# Mutations in a 72-residue minibinder against a DUF2383 domain-containing protein

Target, a DUF2383 domain-containing protein from Paracoccaceae: MEPNPLHPTLDADPSPTEALSELHTRLLDTVAGFDKALEKAEPDFARIVRAFLDLHRDHANATGDMLARAGHDPGRDGSVFGTVNRGLVEVRSWFDRIDIEQMDALVQAEKHLLEAFDIAIASIADDQRKAALGAMRDAQIALMDQHCPPS

Starting binder: SEREELKRKEVIIIDLLYELGYKARNGSEKEFLEFKRKFLREAEKLLPKEQYESIKKIANAVERHGEKYFAR

Here is the predicted structure of the unmutated complex.
Amino acid sequence: MEPNPLHPTLDADPSPTEALSELHTRLLDTVAGFDKALEKAEPDFARIVRAFLDLHRDHANATGDMLARAGHDPGRDGSVFGTVNRGLVEVRSWFDRIDIEQMDALVQAEKHLLEAFDIAIASIADDQRKAALGAMRDAQIALMDQHCPPS
Amino acid sequence: SEREELKRKEVIIIDLLYELGYKARNGSEKEFLEFKRKFLREAEKLLPKEQYESIKKIANAVERHGEKYFAR
Repeated sequence: MEPNPLHPTLDADPSPTEALSELHTRLLDTVAGFDKALEKAEPDFARIVRAFLDLHRDHANATGDMLARAGHDPGRDGSVFGTVNRGLVEVRSWFDRIDIEQMDALVQAEKHLLEAFDIAIASIADDQRKAALGAMRDAQIALMDQHCPPS
Repeated sequence: SEREELKRKEVIIIDLLYELGYKARNGSEKEFLEFKRKFLREAEKLLPKEQYESIKKIANAVERHGEKYFAR
């Protein structure tokens, strides 16, 4: 079974506001999840988790500001991905983290966040916002390159 | 080995769960329900009955939270 194939077609593309709201919501949910991970992380891994957490907080604030400047309420309901993240915690507990690598869990979460960046960047026509989101995506990739083993 | 197979199953389920969330936020209701059926079929193959029942509850919760996006 191949991991994470995208559905070959979608009935509708998200609007720029929808894609940006989705990204912002996923950043908020990722911050919440990394806060929890930090509570349980051993010192060496905690340093890595904190670096990503700080970056995601900055990006959540920046995307929230983009939504506010566009006259939209920043998404306050991350219930879909809040539910997904709770499911991820439960699933990981079933496997007792066999050959556990907290780093693998982090990398998987980071990759899925990059997908949300890609969708938002593709949806936005405004060059300034597209460049800002690109810079955020690049910063995330750089942090992954610094701390994560090559896949 | 049994360890490698369990890790593979974990990765597959997690990736499918992320995709389910993506479909709920960004896909049509039809696309989401088609994927939910696929997700549950794959989960049933990979998970013991008790875990499969839990994954069904998670999928149903994702659907409930996604409903506000389907009418778009």

The site comprises a largely hydrophobic helical stretch of the target from V80 to F95, which includes the charged E90 and R92, together with loop residues N4 to L6, P8 and D77 to S79. All structures and binding effects described here are computed, and none is measured. Each variant is made from and compared with the parent, the best design so far.

(1) H65K likely makes the binder neither tighter nor looser than the parent. Neither design has a reliably placed complex, so no contacts can be assigned to the histidine or the lysine at this helix 3 position. The starting design remains the parent.

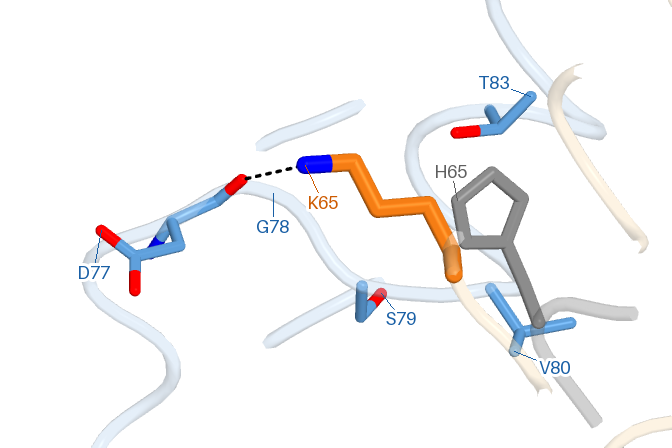
H65K, with the old side chain in gray, the new one in orange and target D77 to V80 and T83 in blue. Each close-up shows one of several predicted models, with close polar atoms joined by dashes; the text goes by what most predictions agree on, which may be fewer bonds.

(2) The predicted effect of R3Q+L16E on binding is neutral. Helix 1 loses a positive charge and gains a negative one, but the binder's position on the target stays uncertain. Neither mutation is kept.

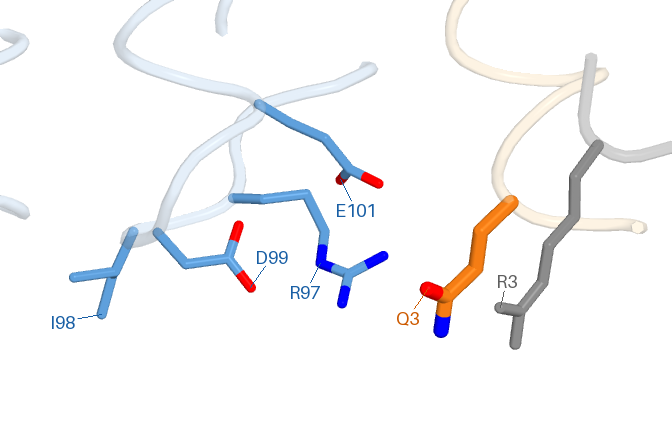
R3Q with target R97, I98, D99 and E101.

(3) L16K+S28M is classed as strongly affinity-enhancing in the prediction and becomes the parent. The binder now has a well-defined placement, yet neither K16 in helix 1 nor M28 in a loop touches the target consistently. The contacts do not explain the gain, and neither mutation can be credited alone.

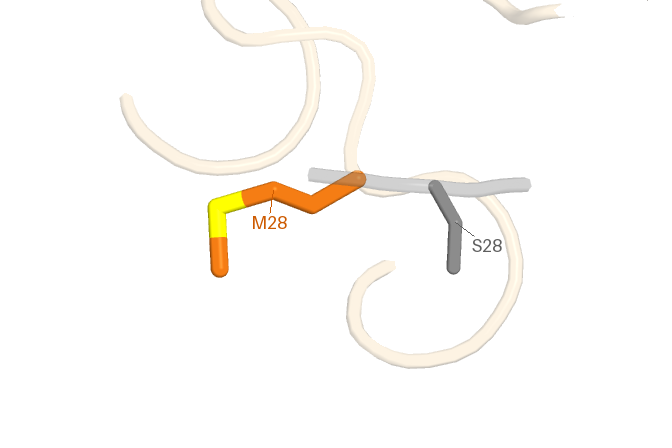
S28M, with the old binder laid onto the new pose and no target residue close enough to draw.

(4) R25M+V62Y likely gives a poorer binder than the parent. In helix 1, R25 lies against target P8 and F81, whereas methionine meets F81 and V84. In helix 3, tyrosine keeps the valine's contact with target T83, adds V84 and G87, and hydrogen-bonds to the V84 backbone. The binder shifts, perhaps to accommodate the ring, and its I13 and I14 lose target V91 and L88, respectively. New contacts elsewhere do not appear to compensate, and the pair is dropped.

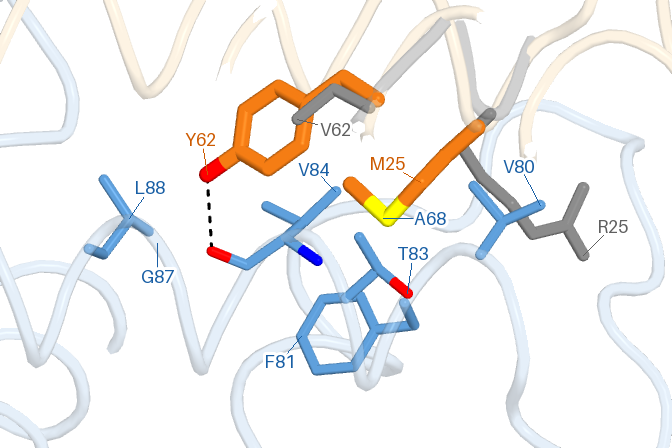
R25M+V62Y with target F81, T83, V84 and G87, the old binder laid onto the new pose.

(5) H65T+G66F is predicted to spare affinity for the target. In helix 3, threonine retains the histidine's contact with target V80 but not its hydrogen bond to T83. G66 only grazes target V80, and phenylalanine finds no steady partner. The binder shifts, and its E10 trades proximity to target D96 for a salt bridge with R97, which may offset the losses. The parent is unchanged.

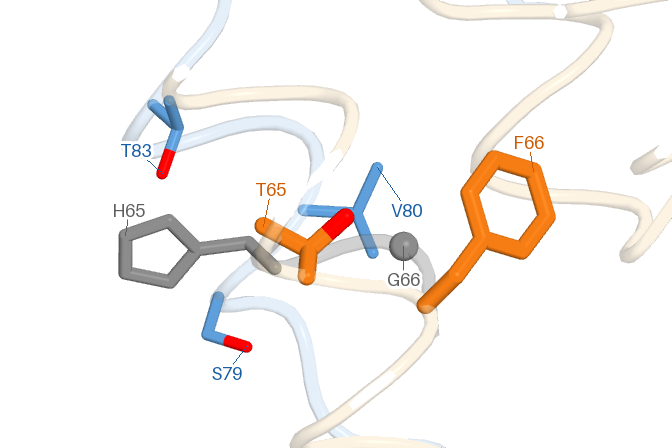
H65T+G66F with target S79, V80 and T83, the old binder laid onto the new pose.

(6) I13Y+H65Y likely makes the binder much looser than the parent. I13 in helix 1 normally rests on target V91, while H65 engages target V80 and T83. With two tyrosines, the complex can no longer be placed reliably. Added bulk at either position could be responsible, and both mutations are discarded.

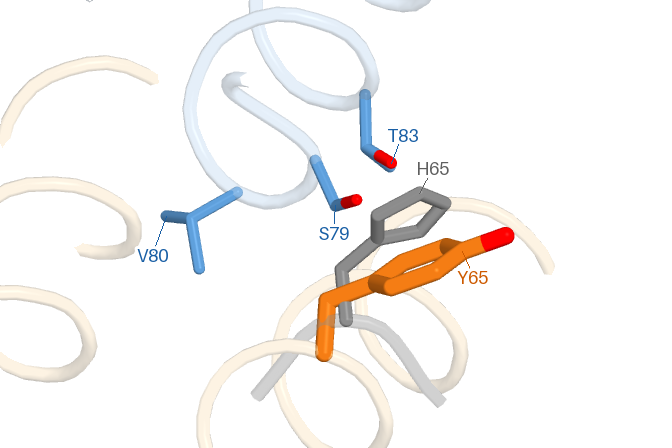
H65Y with target S79, V80 and T83.

(7) The computed effect of L6Y+A61K on binding is strongly negative. In helix 1, tyrosine keeps the leucine's contact with target F95 and adds a hydrogen bond to the W94 backbone. Position 61 in helix 3 only brushes target T83 as either residue. Binder H65 loses its hydrogen bond to T83, but variant 5 tolerates that loss, so the contacts leave the large drop unexplained. The parent stands.

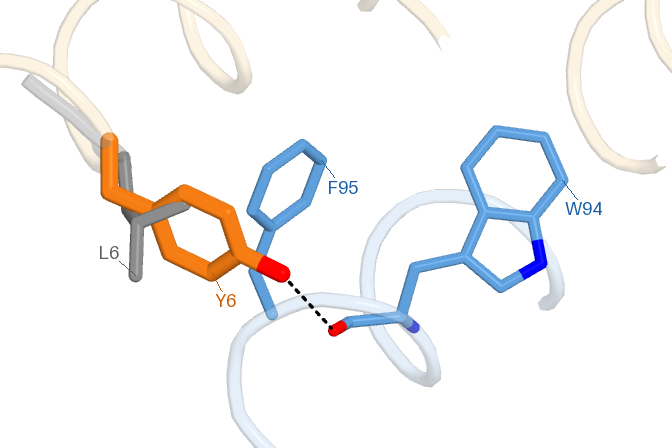
L6Y with target W94 and F95, the old binder laid onto the new pose.

(8) E10F+H65Y likely yields a far poorer binder than the parent. E10 in helix 1 lies against target F95 and near the similarly charged D96. Phenylalanine removes that potential repulsion, but the variant has no dependable placement and is not kept. H65Y, shared with variant 6, is a plausible cause, although neither variant isolates it.

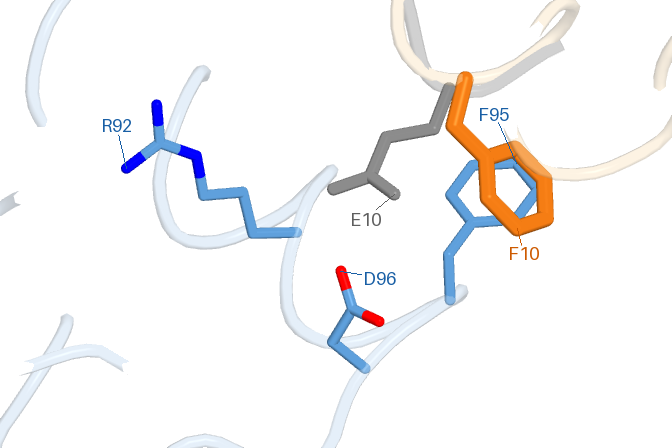
E10F with target R92, F95 and D96, the variant laid onto the earlier design's pose.

(9) The S54E mutation boosts predicted affinity and is carried forward. Serine at this helix 3 position contacts target W94, and glutamate contacts both W94 and E90. The gain belongs to this single change, but its cause is unclear, since an acid beside target E90 would ordinarily be unfavorable.

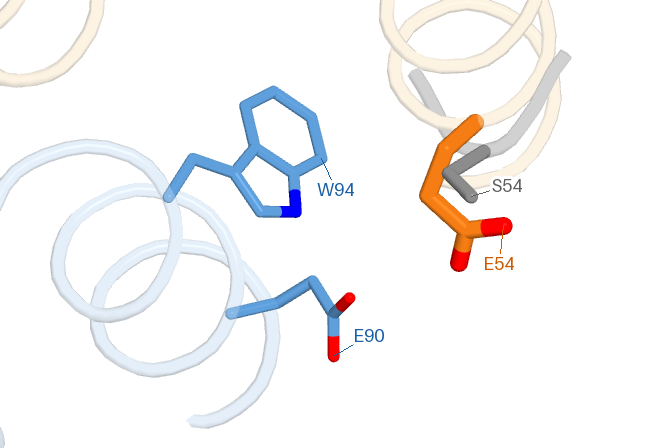
S54E with target E90 and W94.

(10) I14S+Q51H likely makes the binder tighter than the parent. In helix 1, I14 packs against target L88, whereas the small serine only skims L88 and V91. In helix 3, histidine preserves the glutamine's contact with target W94. Binder L17 and H65 gain target G87 and S79, respectively, while binder Y18 and A24 lose L88 and V80. Less bulk at 14 may let the helices settle differently, or the histidine ring may suit the tryptophan. Both mutations enter the parent.

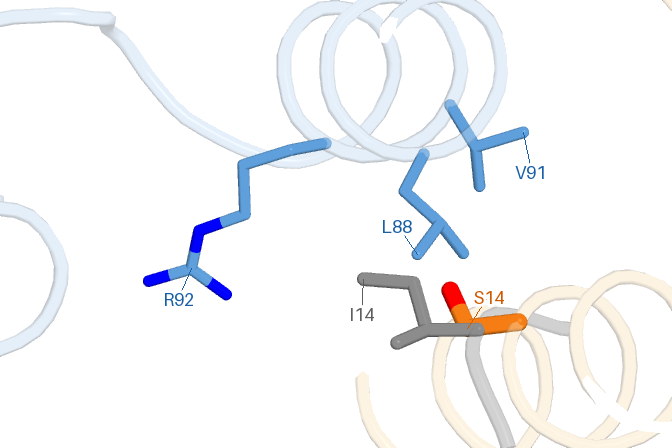
I14S with target L88, V91 and R92.

(11) The modelled effect of E10L+G21F on binding is strongly negative. In this parent, E10 lies against target R92 and F95 and forms a salt bridge with R92, which leucine cannot do. G21, also in helix 1, lightly touches target V80, F81 and V84, where a phenyl ring may not fit. Either change could explain why the complex is no longer well defined, and neither is kept.

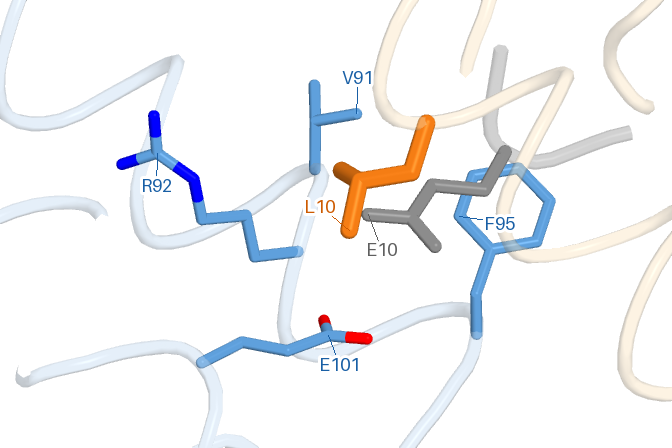
E10L with target V91, R92, F95 and E101.

(12) K7E is classed as affinity-neutral in the prediction. K7 in helix 1 sits near the positive target R92, while glutamate makes no consistent contact. Relieving this repulsion apparently counts for little. Binder H65 also exchanges its contact with target S79 for a hydrogen bond to T83. The parent retains K7.

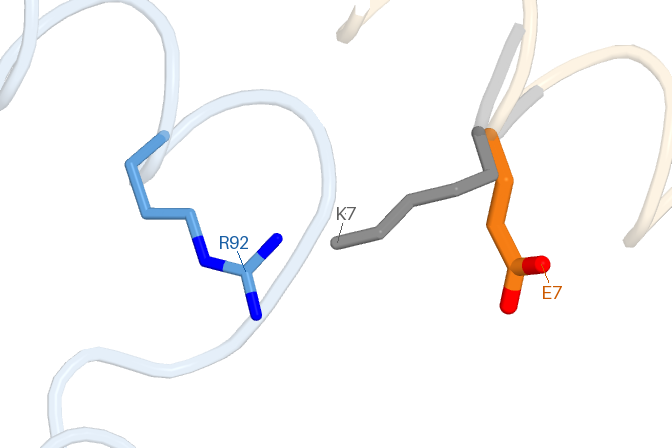
K7E with target R92.

(13) E10W+I13Y likely produces a much poorer binder than the parent. Tryptophan extends the contacts of position 10 from target R92 and F95 to L88 and V91, but forfeits the salt bridge. Tyrosine at 13 scarcely touches target V91, against which isoleucine packs. The extra aromatic surface seems not to make up for these losses, and the pair is dropped.

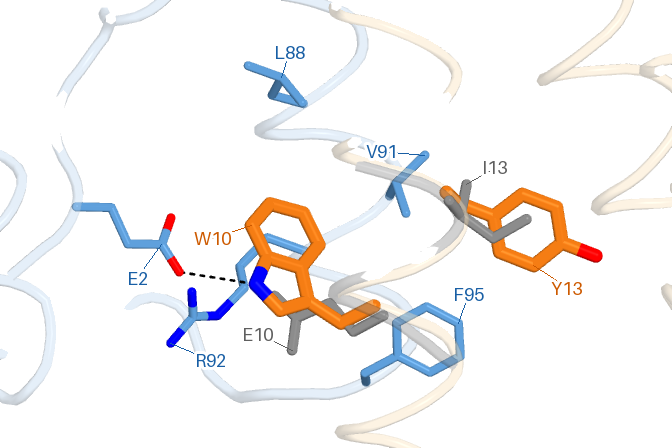
E10W+I13Y with target L88, V91, R92 and F95.

(14) R25K+E54F is expected to compromise affinity for the target. Lysine keeps the arginine's contacts with target V80 and F81 and adds S79, which binder H65 loses. Phenylalanine keeps the glutamate's contacts with target E90 and W94 and adds G87. Wider contact again brings no benefit, and the cost may come from losing either the acid or the arginine. The parent is retained.

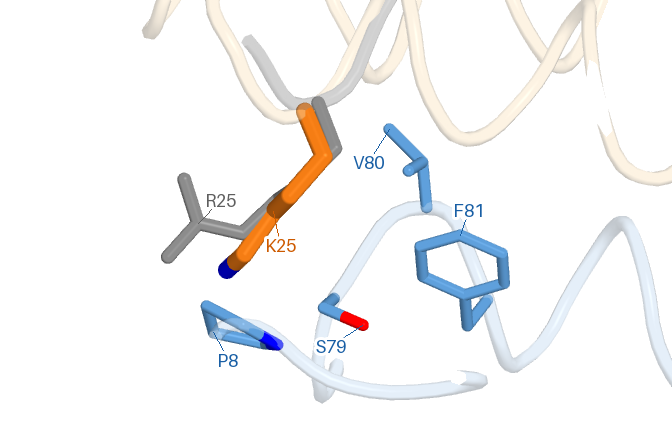
R25K with target P8, S79, V80 and F81.

(15) E54D likely leaves the binder neither tighter nor looser than the parent. The shorter aspartate stays on target W94 and near the charge of E90, but no longer packs against E90. Binder L47 gains contact with W94. This suggests that the acidic group matters more at 54 than side-chain length. The parent keeps E54.

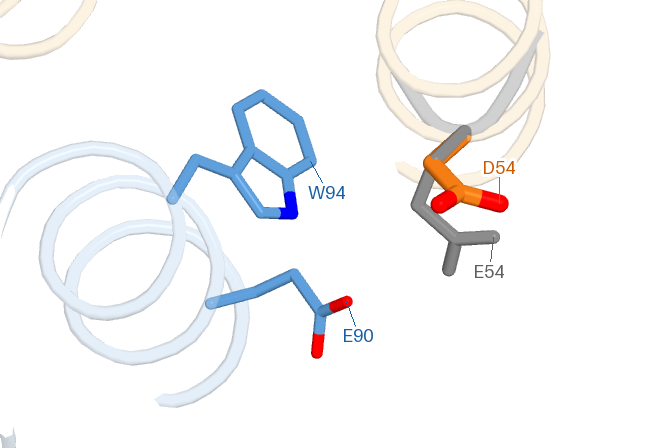
E54D with target E90 and W94.

(16) The predicted effect of L47I+E54K on binding is strongly negative. Binder loop residue L47 grazes target W94 and F95, and isoleucine sits more firmly on W94. Lysine at 54 keeps W94 and turns the like-charge pairing with target E90 into a salt bridge. Both changes look favorable locally and do not explain the result. Farther away, binder R25 and V62 lose target V80, which may contribute, although binder A24 gains it. Neither mutation is kept.

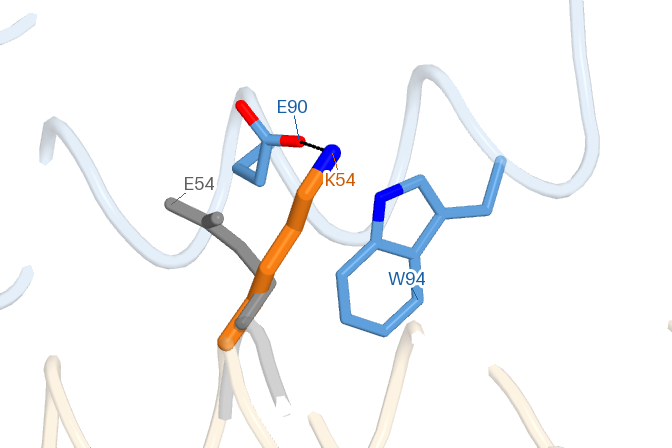
E54K with target E90 and W94.

The best design overall is variant 10, which carries I14S+L16K+S28M+Q51H+S54E. It has a confidently modelled interface and is predicted to bind far better than the starting design.

Final binder: SEREELKRKEVIISDKLYELGYKARNGMEKEFLEFKRKFLREAEKLLPKEHYEEIKKIANAVERHGEKYFAR

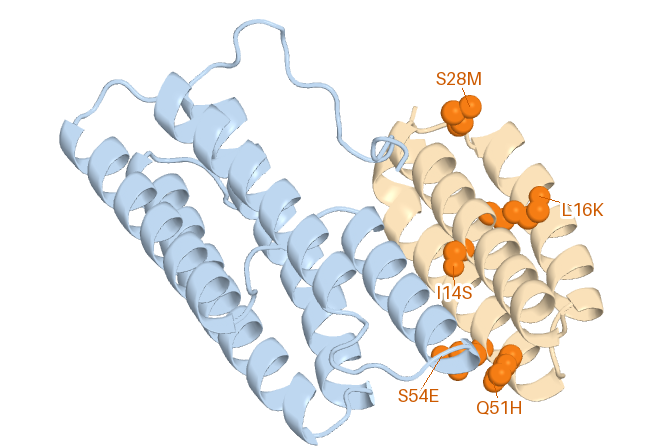
The final complex, with the target in pale blue, the binder in pale orange and the side chains that differ from the start as orange spheres.

The predictions favor a binder that covers the target's hydrophobic helical face with helices 1 and 3, using medium-sized aliphatic side chains. Binder L6 meets target F95, I13 meets V91, L17 meets G87 and L88, I55 meets W94, I58 meets G87 and E90, and V62 meets V80 and T83. Around these, binder R25, H65 and Y69 gather on target V80, while Y18 and K68 hydrogen-bond to the backbones of target L6 and G78.

The favored designs also have glutamate at binder position 10, paired with target R92, and an acid at 54 beside target W94, despite the nearby E90. Serine at 14 with histidine at 51 is favored as a pair, as is lysine at 16 with methionine at 28, although the latter two make no steady target contact.

The predictions disfavor variants that put large aromatic residues at binder positions 6, 10, 13, 21, 54, 62 or 65, or that remove the acid at 10 or 54. Each of these changes comes with a second mutation, so its individual cost is uncertain. An added contact, hydrogen bond or salt bridge is not by itself a sign of better predicted binding to this target.